The target is the divalent-cation tolerance protein CutA from Thermomonosporaceae.

Target sequence: MTDYLQVSTTVDSRDAGMALIRSAVEARLAASGQVFGPAGSVFRHLDELGTGEEWQVFLRTTSDRYSELEKHLVDEHPWDNPEVTYTVIDGGSARYLEWLRRETTS

Starting nanobody, numbered sequentially along its chain: DVQLVESGGGVVQPGGSLRLSCVASGYTFGLLVYGWYRQAPGKEREKVAHIKTDGSTYYADSAKGRFTISRDESKNTVYLQMNSLRPEDTAAYYCRADLSVGPIHYWGQGTLVTVSS

Computed backbone of the complex, before any changes:
């Protein structure tokens, strides 16, 4: 059974987000993606509180491609331990989901 | 406070080589991700390569096979070895350091590379 996934990562510029999306779509690891931001962020690193601006990246893919997409995103991402998480898309219009699957088949 | 100082830029003929250096100070060297970026006249700044804390590397397609990023922790220095240089590699090259998990980063002032025929 193939699940449809929305994958999330964050970057520190719009151009970095667009680059991740472009490379993933070109490799057929995702069918599409979007960059949202800037967003304010608060995080903890090495027992210190950090703040900054982030851009949220969403990508759409299938469960069959997720492991390769995750590796792709982590490898290209400038951070050592970037967010790469997903949620399952429980449903959608059949024609859209068929397109999503077709564009992520290698 | 992290400080990054690049050197090694210059003018070189096509097909030539240069090695850029970036000396880092103000933080534990091995806890940051280091990268090289470049900005050609009239273009957006773009990533060339990075090296992560575990030593793993990434190269942009324009750099694969020609450029090598490396580091020497004993000298707090990151290198970019650039071989087979082309006129389109002409740019200001910037060293960048990133925290391992968040949107905090530091830039150097840049070093100019000119590849002229």
């Amino acid at each position: 059974m193939t699940d449809y996934l929305q994958v999330s990562t964050t970057v520190d510029s719009r151009d970095a987000g667009m680059a991740l999306i472009r490379s993933a779509v070109e490799a057929r690891l995702a069918a599409s993606g979007q960059v949202f931001g800037p967003a304010g962020s608060v995080f903890r690193h090495l027992d210190e509180l950090g703040t900054g601006e982030e851009w949220q990246v969403f990508l759409r893919t299938t469960s069959d491609r997720y492991s390769e997409l995750e590796k792709h995103l982590v490898d290209e991402h400038p951070w050592d331990n970037p967010e790469v998480t997903y949620t399952v898309i429980d449903g959608g219009s059949a024609r859209y989901l068929e397109w999503l699957r077709r564009e992520t088949t290698s | 406070d992290v400080q990054l100082v690049e050197s090694g830029g210059g003018v070189v003929q096509p097909g030539g080589s240069l090695r850029l250096s970036c000396v880092a100070s103000g933080y534990t060297f091995g806890l940051l991700v280091y990268g090289w970026y470049r900005q050609a006249p009239g273009k957006e700044r773009e990533k060339v390569a990075h090296i992560k804390t575990d030593g793993s590397t990434y190269y942009a397609d324009s750099a694969k096979g020609r450029f090598t990023i490396s580091r020497d922790e004993s000298k707090n220095t990151v290198y970019l070895q650039m071989n087979s240089l082309r006129p389109e590699d002409t740019a200001a090259y910037y060293c960048r350091a990133d925290l391992s998990v968040g949107p905090i980063h530091y830039w150097g002032q840049g070093t100019l590379v000119t590849v002229s025929s």

All structures are computer models, and the effects on binding are predicted from them rather than measured.

The first mutant combines V to T at position 33 in CDR1 with Y to M at position 58 in CDR2, and it ranks lower than the starting design. Originally, binder V33 rests against target D80, and binder Y58 lies against target D75 and E76. The mutant cannot be placed reliably on the target, and the effects of its replacements cannot be separated. The starting design remains the running best.

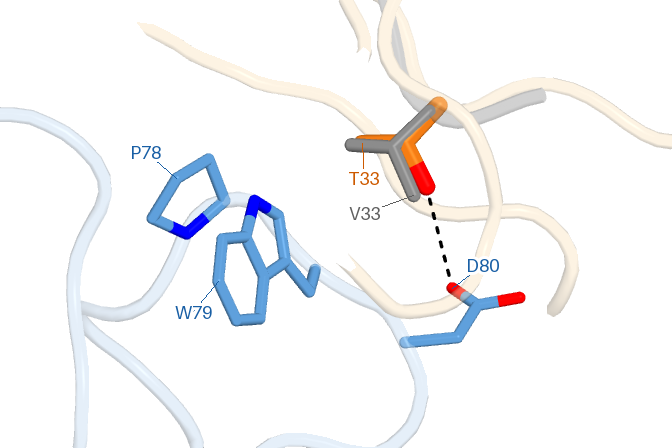
V to T at position 33 is shown near target P78, W79 and D80, with the old side chain gray, the new one orange and target residues blue. These views use one predicted model apiece and draw its polar contacts as dashes; the text goes by what most predictions agree on, which may be fewer bonds.

L to F at position 99 in CDR3 leaves predicted binding about the same. Both side chains lie against target H45, while neighboring binder S100 loses its close fit against target D80. The site appears to accept either an aliphatic or an aromatic group, and the replacement is not kept.

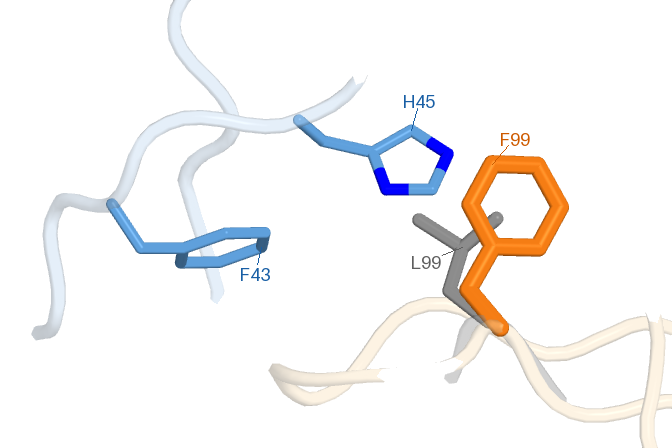
L to F at position 99 is shown with target F43 and H45.

V to N at position 101 in CDR3 is predicted to improve binding. Valine sits against target H45 and N81, whereas asparagine only grazes target W79 and N81, so added contact does not explain the gain. A small polar group may suit this edge of the interface or favor a useful loop shape. This mutant becomes the running best.

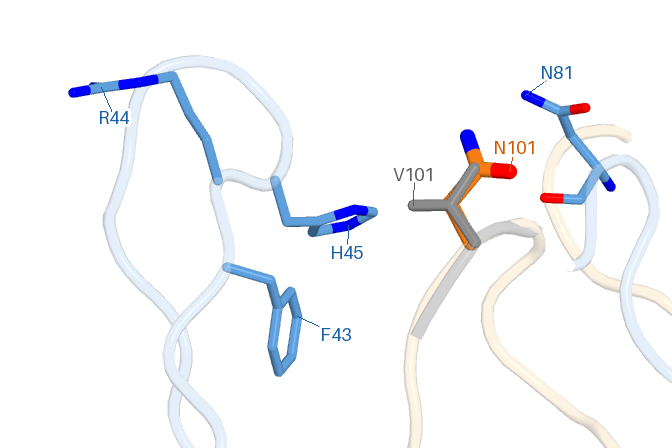
V to N at position 101 is shown with target F43, R44, H45 and N81.

With R to H at position 96 in CDR3, predicted binding is much weaker. The arginine forms a salt bridge with target D12, and the mutant has no dependable bound arrangement. Histidine is shorter and mostly uncharged at neutral pH, so it probably cannot maintain that pairing. R96 stays.

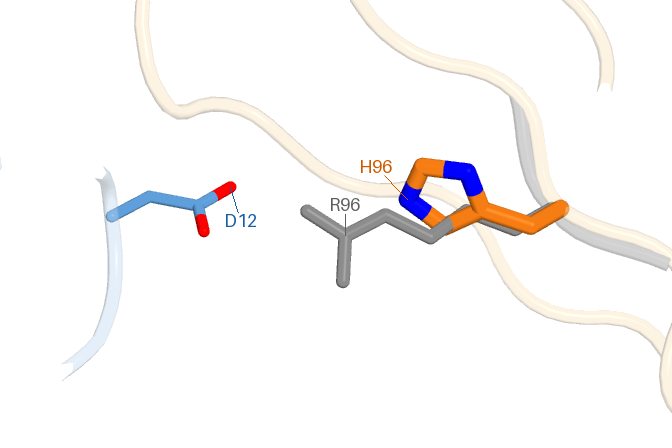
R to H at position 96 is overlaid on the earlier design's pose beside target D12.

H to F at position 50 in CDR2 ranks far below the running best. The histidine hydrogen-bonds to the backbone of target D75 and rests against target E76. The mutant's placement is uncertain, but phenylalanine offers a ring without hydrogen-bonding atoms, which suggests that aromatic character alone is insufficient here.

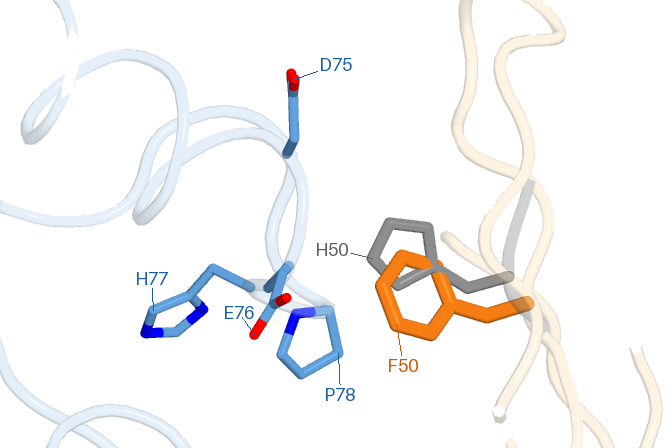
H to F at position 50 is shown with target D75, E76, H77 and P78.

Together, D to E at position 98 and S to R at position 100, both in CDR3, are predicted to weaken binding greatly. Binder D98 contacts target W79 and lies near the like-charged target D12, while binder S100 forms backbone-to-backbone hydrogen bonds with target D80 and N81. No reliable complex emerges for the mutant. Glutamate retains the negative charge and arginine adds considerable bulk, so either could disturb the loop.

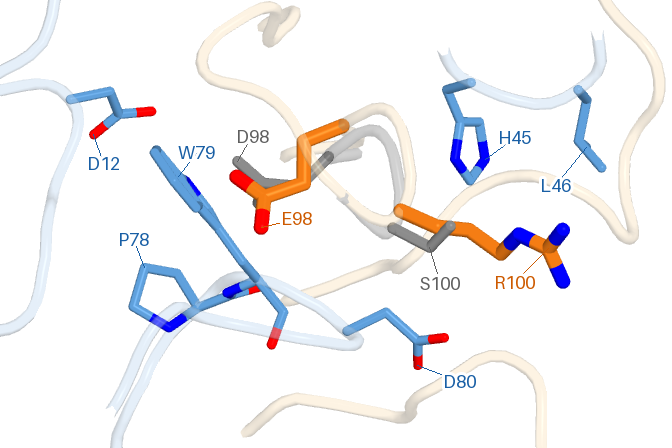
D to E at position 98 and S to R at position 100 are shown with target D12, H45, W79 and D80.

H to K at position 50 is predicted to impair binding severely, and the model cannot settle how this mutant sits. A positive charge might seem suited to target D75 and E76, but the histidine's hydrogen bond goes to the backbone. Taken with the phenylalanine result, this suggests a need for both the compact shape and the polarity of histidine, which is retained.

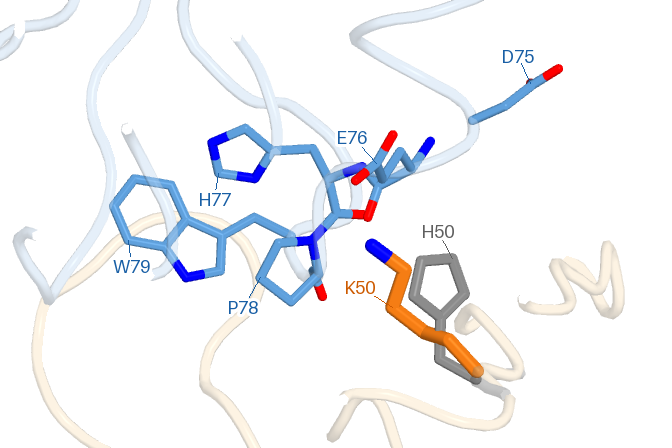
H to K at position 50 is overlaid on the earlier design's pose near target D75, E76 and H77.

The next mutant pairs L to F at position 99 with G to V at position 102 in CDR3, and it ranks higher. Binder F99 still meets target H45, while position 102 trades a backbone hydrogen bond to target W79 for nonpolar contact with target F43. Binder N101 and I104 gain contact with target N81 and H45, respectively, while the losses include a hydrogen bond from binder Y27 to target H45. This comparison alone cannot assign the credit, and both replacements join N101 in the running best.

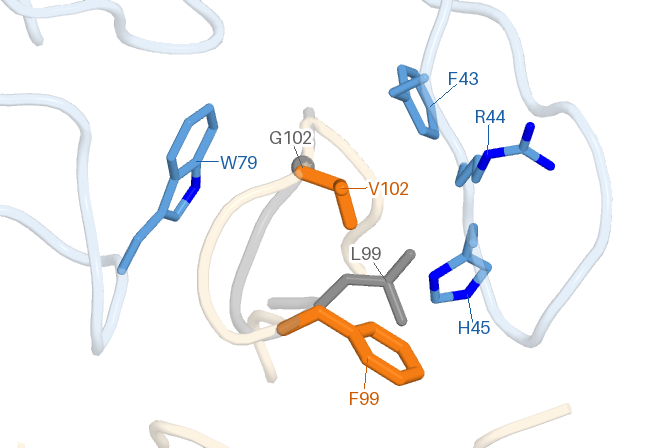
L to F at position 99 and G to V at position 102 are shown with target F43, R44, H45 and W79.

The reversal V to G at position 102, with F99 left in place, makes predicted binding much weaker. Glycine only brushes target F43 and W79, and new contacts made by binder H50 and P103 do not compensate. This isolates the valine as important, probably because it covers the ring of target F43 and may also restrain the loop.

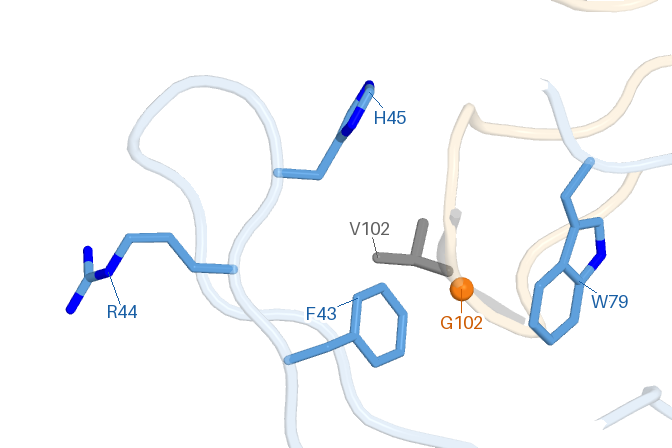
V to G at position 102 is shown with target F43, R44, H45 and W79.

V to L at position 102 ranks lower. Leucine keeps the contact with target F43 and also reaches target H45, so the contacts alone do not account for the decline. The shorter, beta-branched valine may fit the space better, and it stays in the running best.

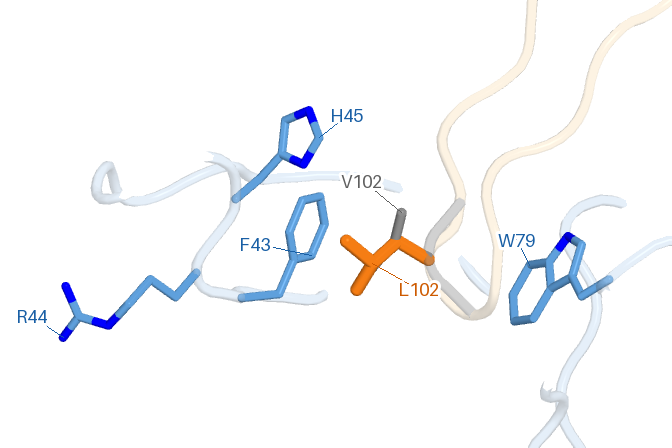
V to L at position 102 is shown with target F43, R44, H45 and W79.

Predicted binding is far weaker with Y to P at position 58. The tyrosine lies against target E76 in the running best, whereas the mutant has no well-defined position on the target. Proline removes the broad ring and a backbone hydrogen-bond donor, so it may both cost the contact and distort the binder's strand.

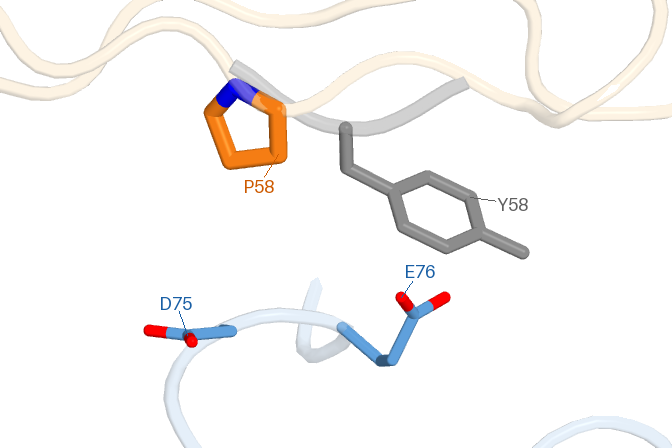
Y to P at position 58 is shown with target D75 and E76.

N to H at position 101 is predicted to weaken binding. Both residues contact target N81, leaving no clear explanation in the contacts. Since asparagine also outranks valine here, the position may prefer a small amide to either a ring or a branched hydrophobic group. N101 is retained.

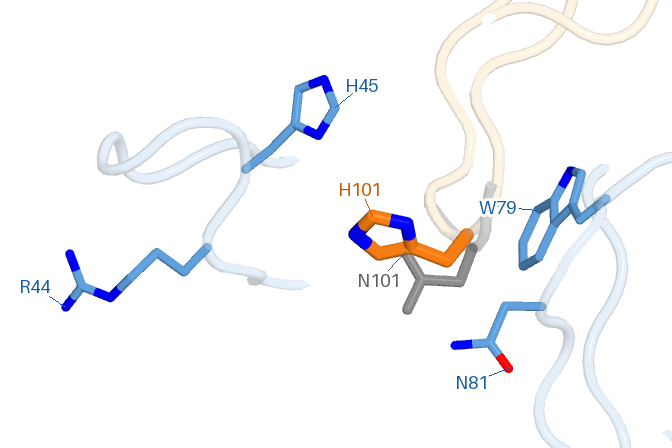
N to H at position 101 is shown with target R44, H45, W79 and N81.

I to Y at position 104 in CDR3 is predicted to strengthen binding greatly. Tyrosine preserves the isoleucine's contacts with target F43 and H45 and adds a hydrogen bond to the backbone of target T51. Binder F99 also gains a backbone hydrogen bond with target D80, while binder N101 loses its contact with target N81. The tyrosine ring plausibly suits the aromatic patch while carrying its hydroxyl to a polar partner. This mutant becomes the running best.

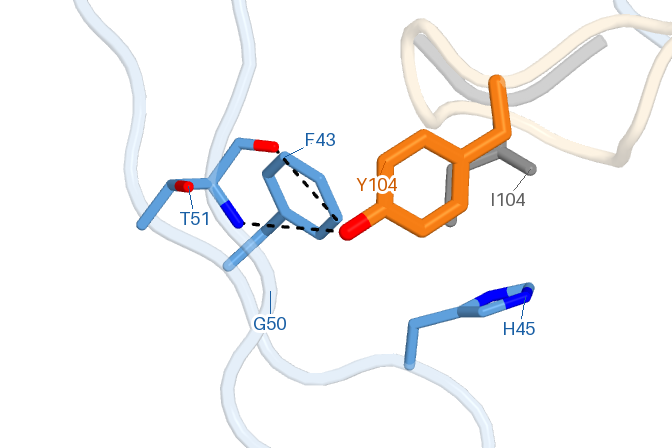
I to Y at position 104 is shown with target F43, H45, G50 and T51.

S to L at position 100 ranks lower than the new running best. The backbone hydrogen bonds with target D80 and N81 persist, and leucine adds contact with both residues. A hydrophobic group may shield these polar side chains from water without offering them a bonding partner, which would make the extra contact unfavorable.

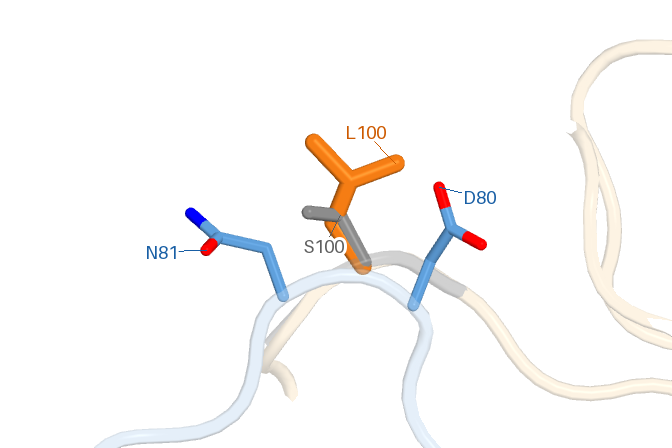
S to L at position 100 is shown with target D80 and N81.

Combining F to L at position 99 with P to R at position 103 in CDR3 gives much weaker predicted binding. Binder F99 contacts target H45, and binder P103 nestles among target F43, G52, E54 and W79. The mutant's contacts cannot be modelled with confidence. Losing the compact, rigid proline is a plausible cause, given the earlier tolerance of leucine at position 99, but that replacement is not tested alone.

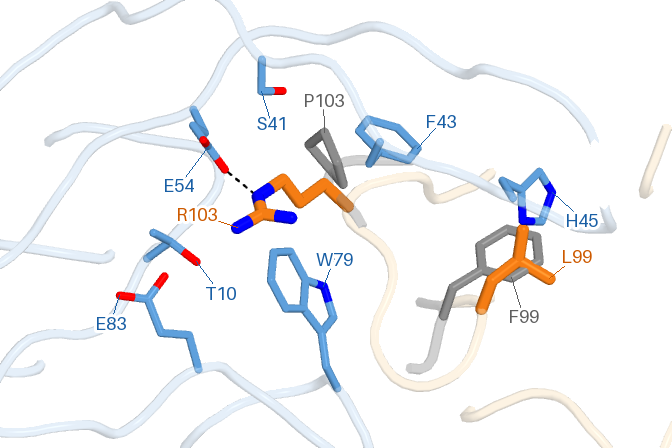
F to L at position 99 and P to R at position 103 are shown with target F43, H45, E54 and W79.

V to G at position 102, now in the presence of Y104, again ranks far lower. Glycine recovers the backbone hydrogen bond to target W79 but gives up the valine's contacts with target F43 and H45. Binder F99 also loses its backbone bond with target D80, and binder P103 its contact with target W79. The valine therefore seems to support its neighbors as well.

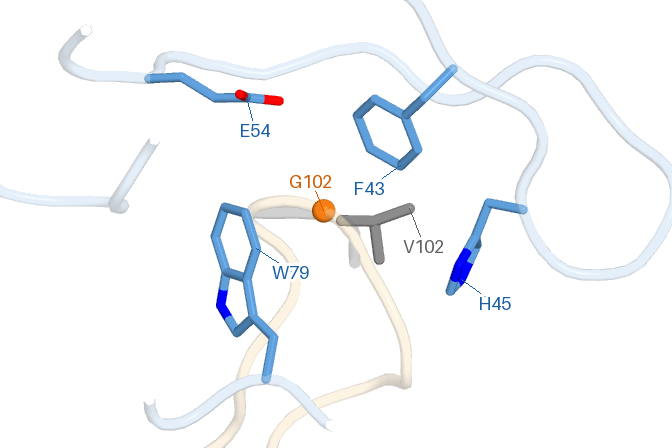
V to G at position 102 is shown with target F43, H45, E54 and W79.

L to R at position 31 in CDR1, together with S to L at position 100, is predicted to impair binding. Neither residue at position 31 contacts the target consistently. Binder L100 again keeps the backbone bonds and presses against target D80 and N81. The outcome resembles that of L100 alone, with no sign that the arginine compensates, and neither replacement is kept.

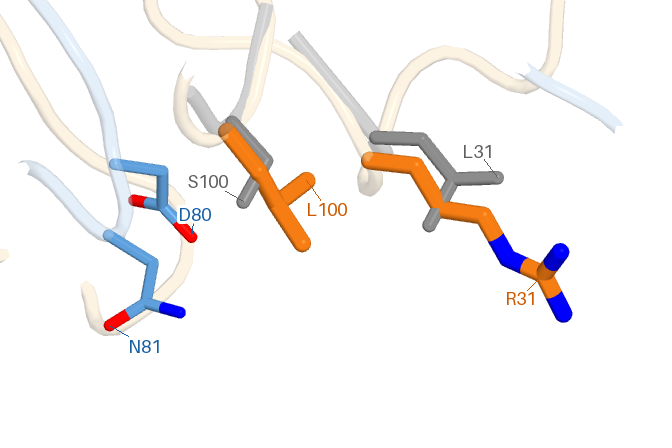
L to R at position 31 and S to L at position 100 are shown with target D80 and N81.

A mutant carrying F to P at position 99 and V to G at position 102 ranks far lower. Proline keeps the backbone bond with target D80 but loses target H45, and glycine exchanges contact with target F43 and H45 for a backbone bond to target W79. Binder Y104 loses its bond to target T51, although binder N101 gains contacts with target W79 and N81. Glycine alone already causes a large predicted decline, so the proline's share is unclear.

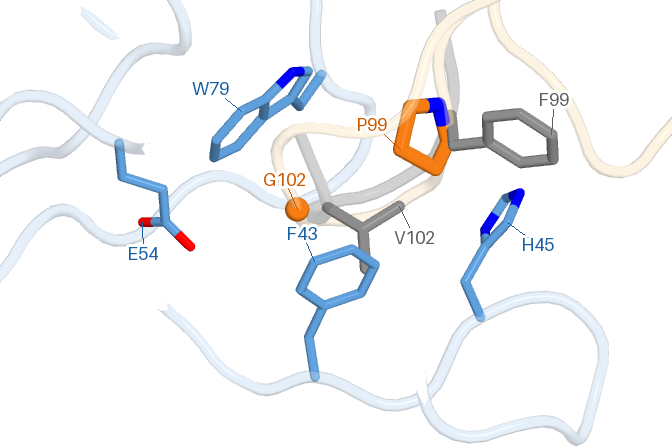
F to P at position 99 and V to G at position 102 are shown with target F43, H45, E54 and W79.

With Y to T at position 58 and P to K at position 103, predicted binding is much weaker. These replacements remove the ring that meets target E76 and the proline seated among target F43, G52, E54 and W79, and no trustworthy bound structure results. Both positions also change in other low-ranking mutants, so either replacement could be responsible. The running best is unchanged.

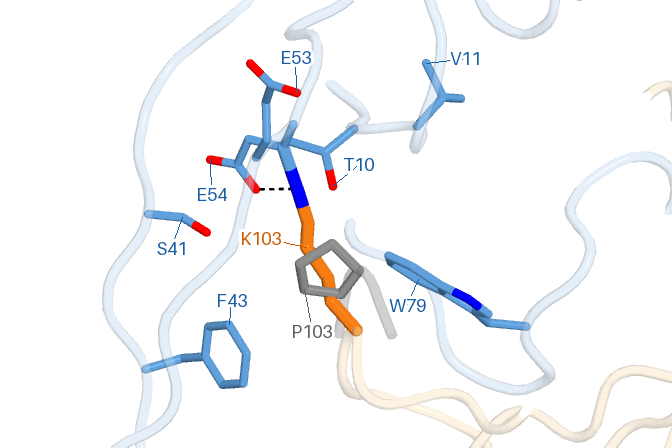
P to K at position 103 is shown with target S41, F43, E53, E54 and W79.

The best design overall carries L to F at position 99, V to N at position 101, G to V at position 102 and I to Y at position 104, all in CDR3. It ranks far higher than the starting design, and its interface is predicted with confidence.

Final sequence: DVQLVESGGGVVQPGGSLRLSCVASGYTFGLLVYGWYRQAPGKEREKVAHIKTDGSTYYADSAKGRFTISRDESKNTVYLQMNSLRPEDTAAYYCRADFSNVPYHYWGQGTLVTVSS

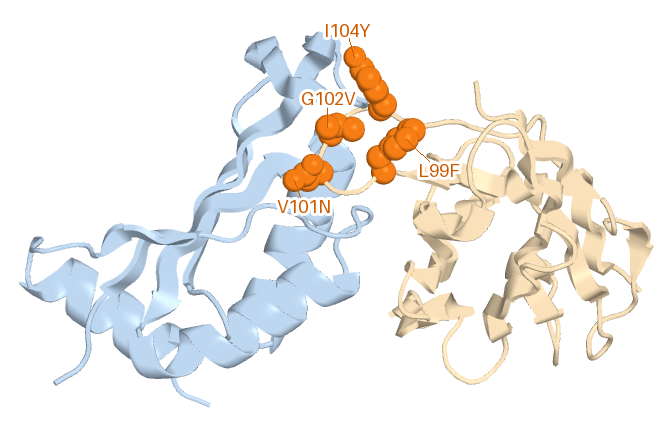
The final complex is shown with the target pale blue, the binder pale orange and the side chains that differ from the start as orange spheres.

Against this target, the predictions favor a CDR3 that covers target F43 and H45 with well-fitted nonpolar and aromatic side chains. The clearest support is for valine at binder position 102, where glycine is much poorer and leucine also ranks lower, and for tyrosine at 104, which additionally bonds to the backbone of target T51. Proline at 103 sits against target F43 and W79, although its importance is inferred only from paired replacements. Phenylalanine at 99 meets target H45 but shows no advantage over leucine when tested alone. Near target D80 and N81, small polar residues are preferred, with serine at binder position 100 and asparagine at 101.

The predictions also favor keeping binder R96 for its salt bridge with target D12, binder H50 for its bond to the backbone of target D75, and binder Y58 against target E76. Binder K47, K52, T53 and H105 supply further hydrogen bonds but are untested. Changes to avoid include leucine at 100, proline at 58, phenylalanine or lysine at 50 and, less certainly, long basic side chains at 100 or 103. Although the site is acidic, no mutant that adds positive charge ranks higher, and the predictions appear to favor close fit and well-placed hydrogen bonds over extra charge or bulk.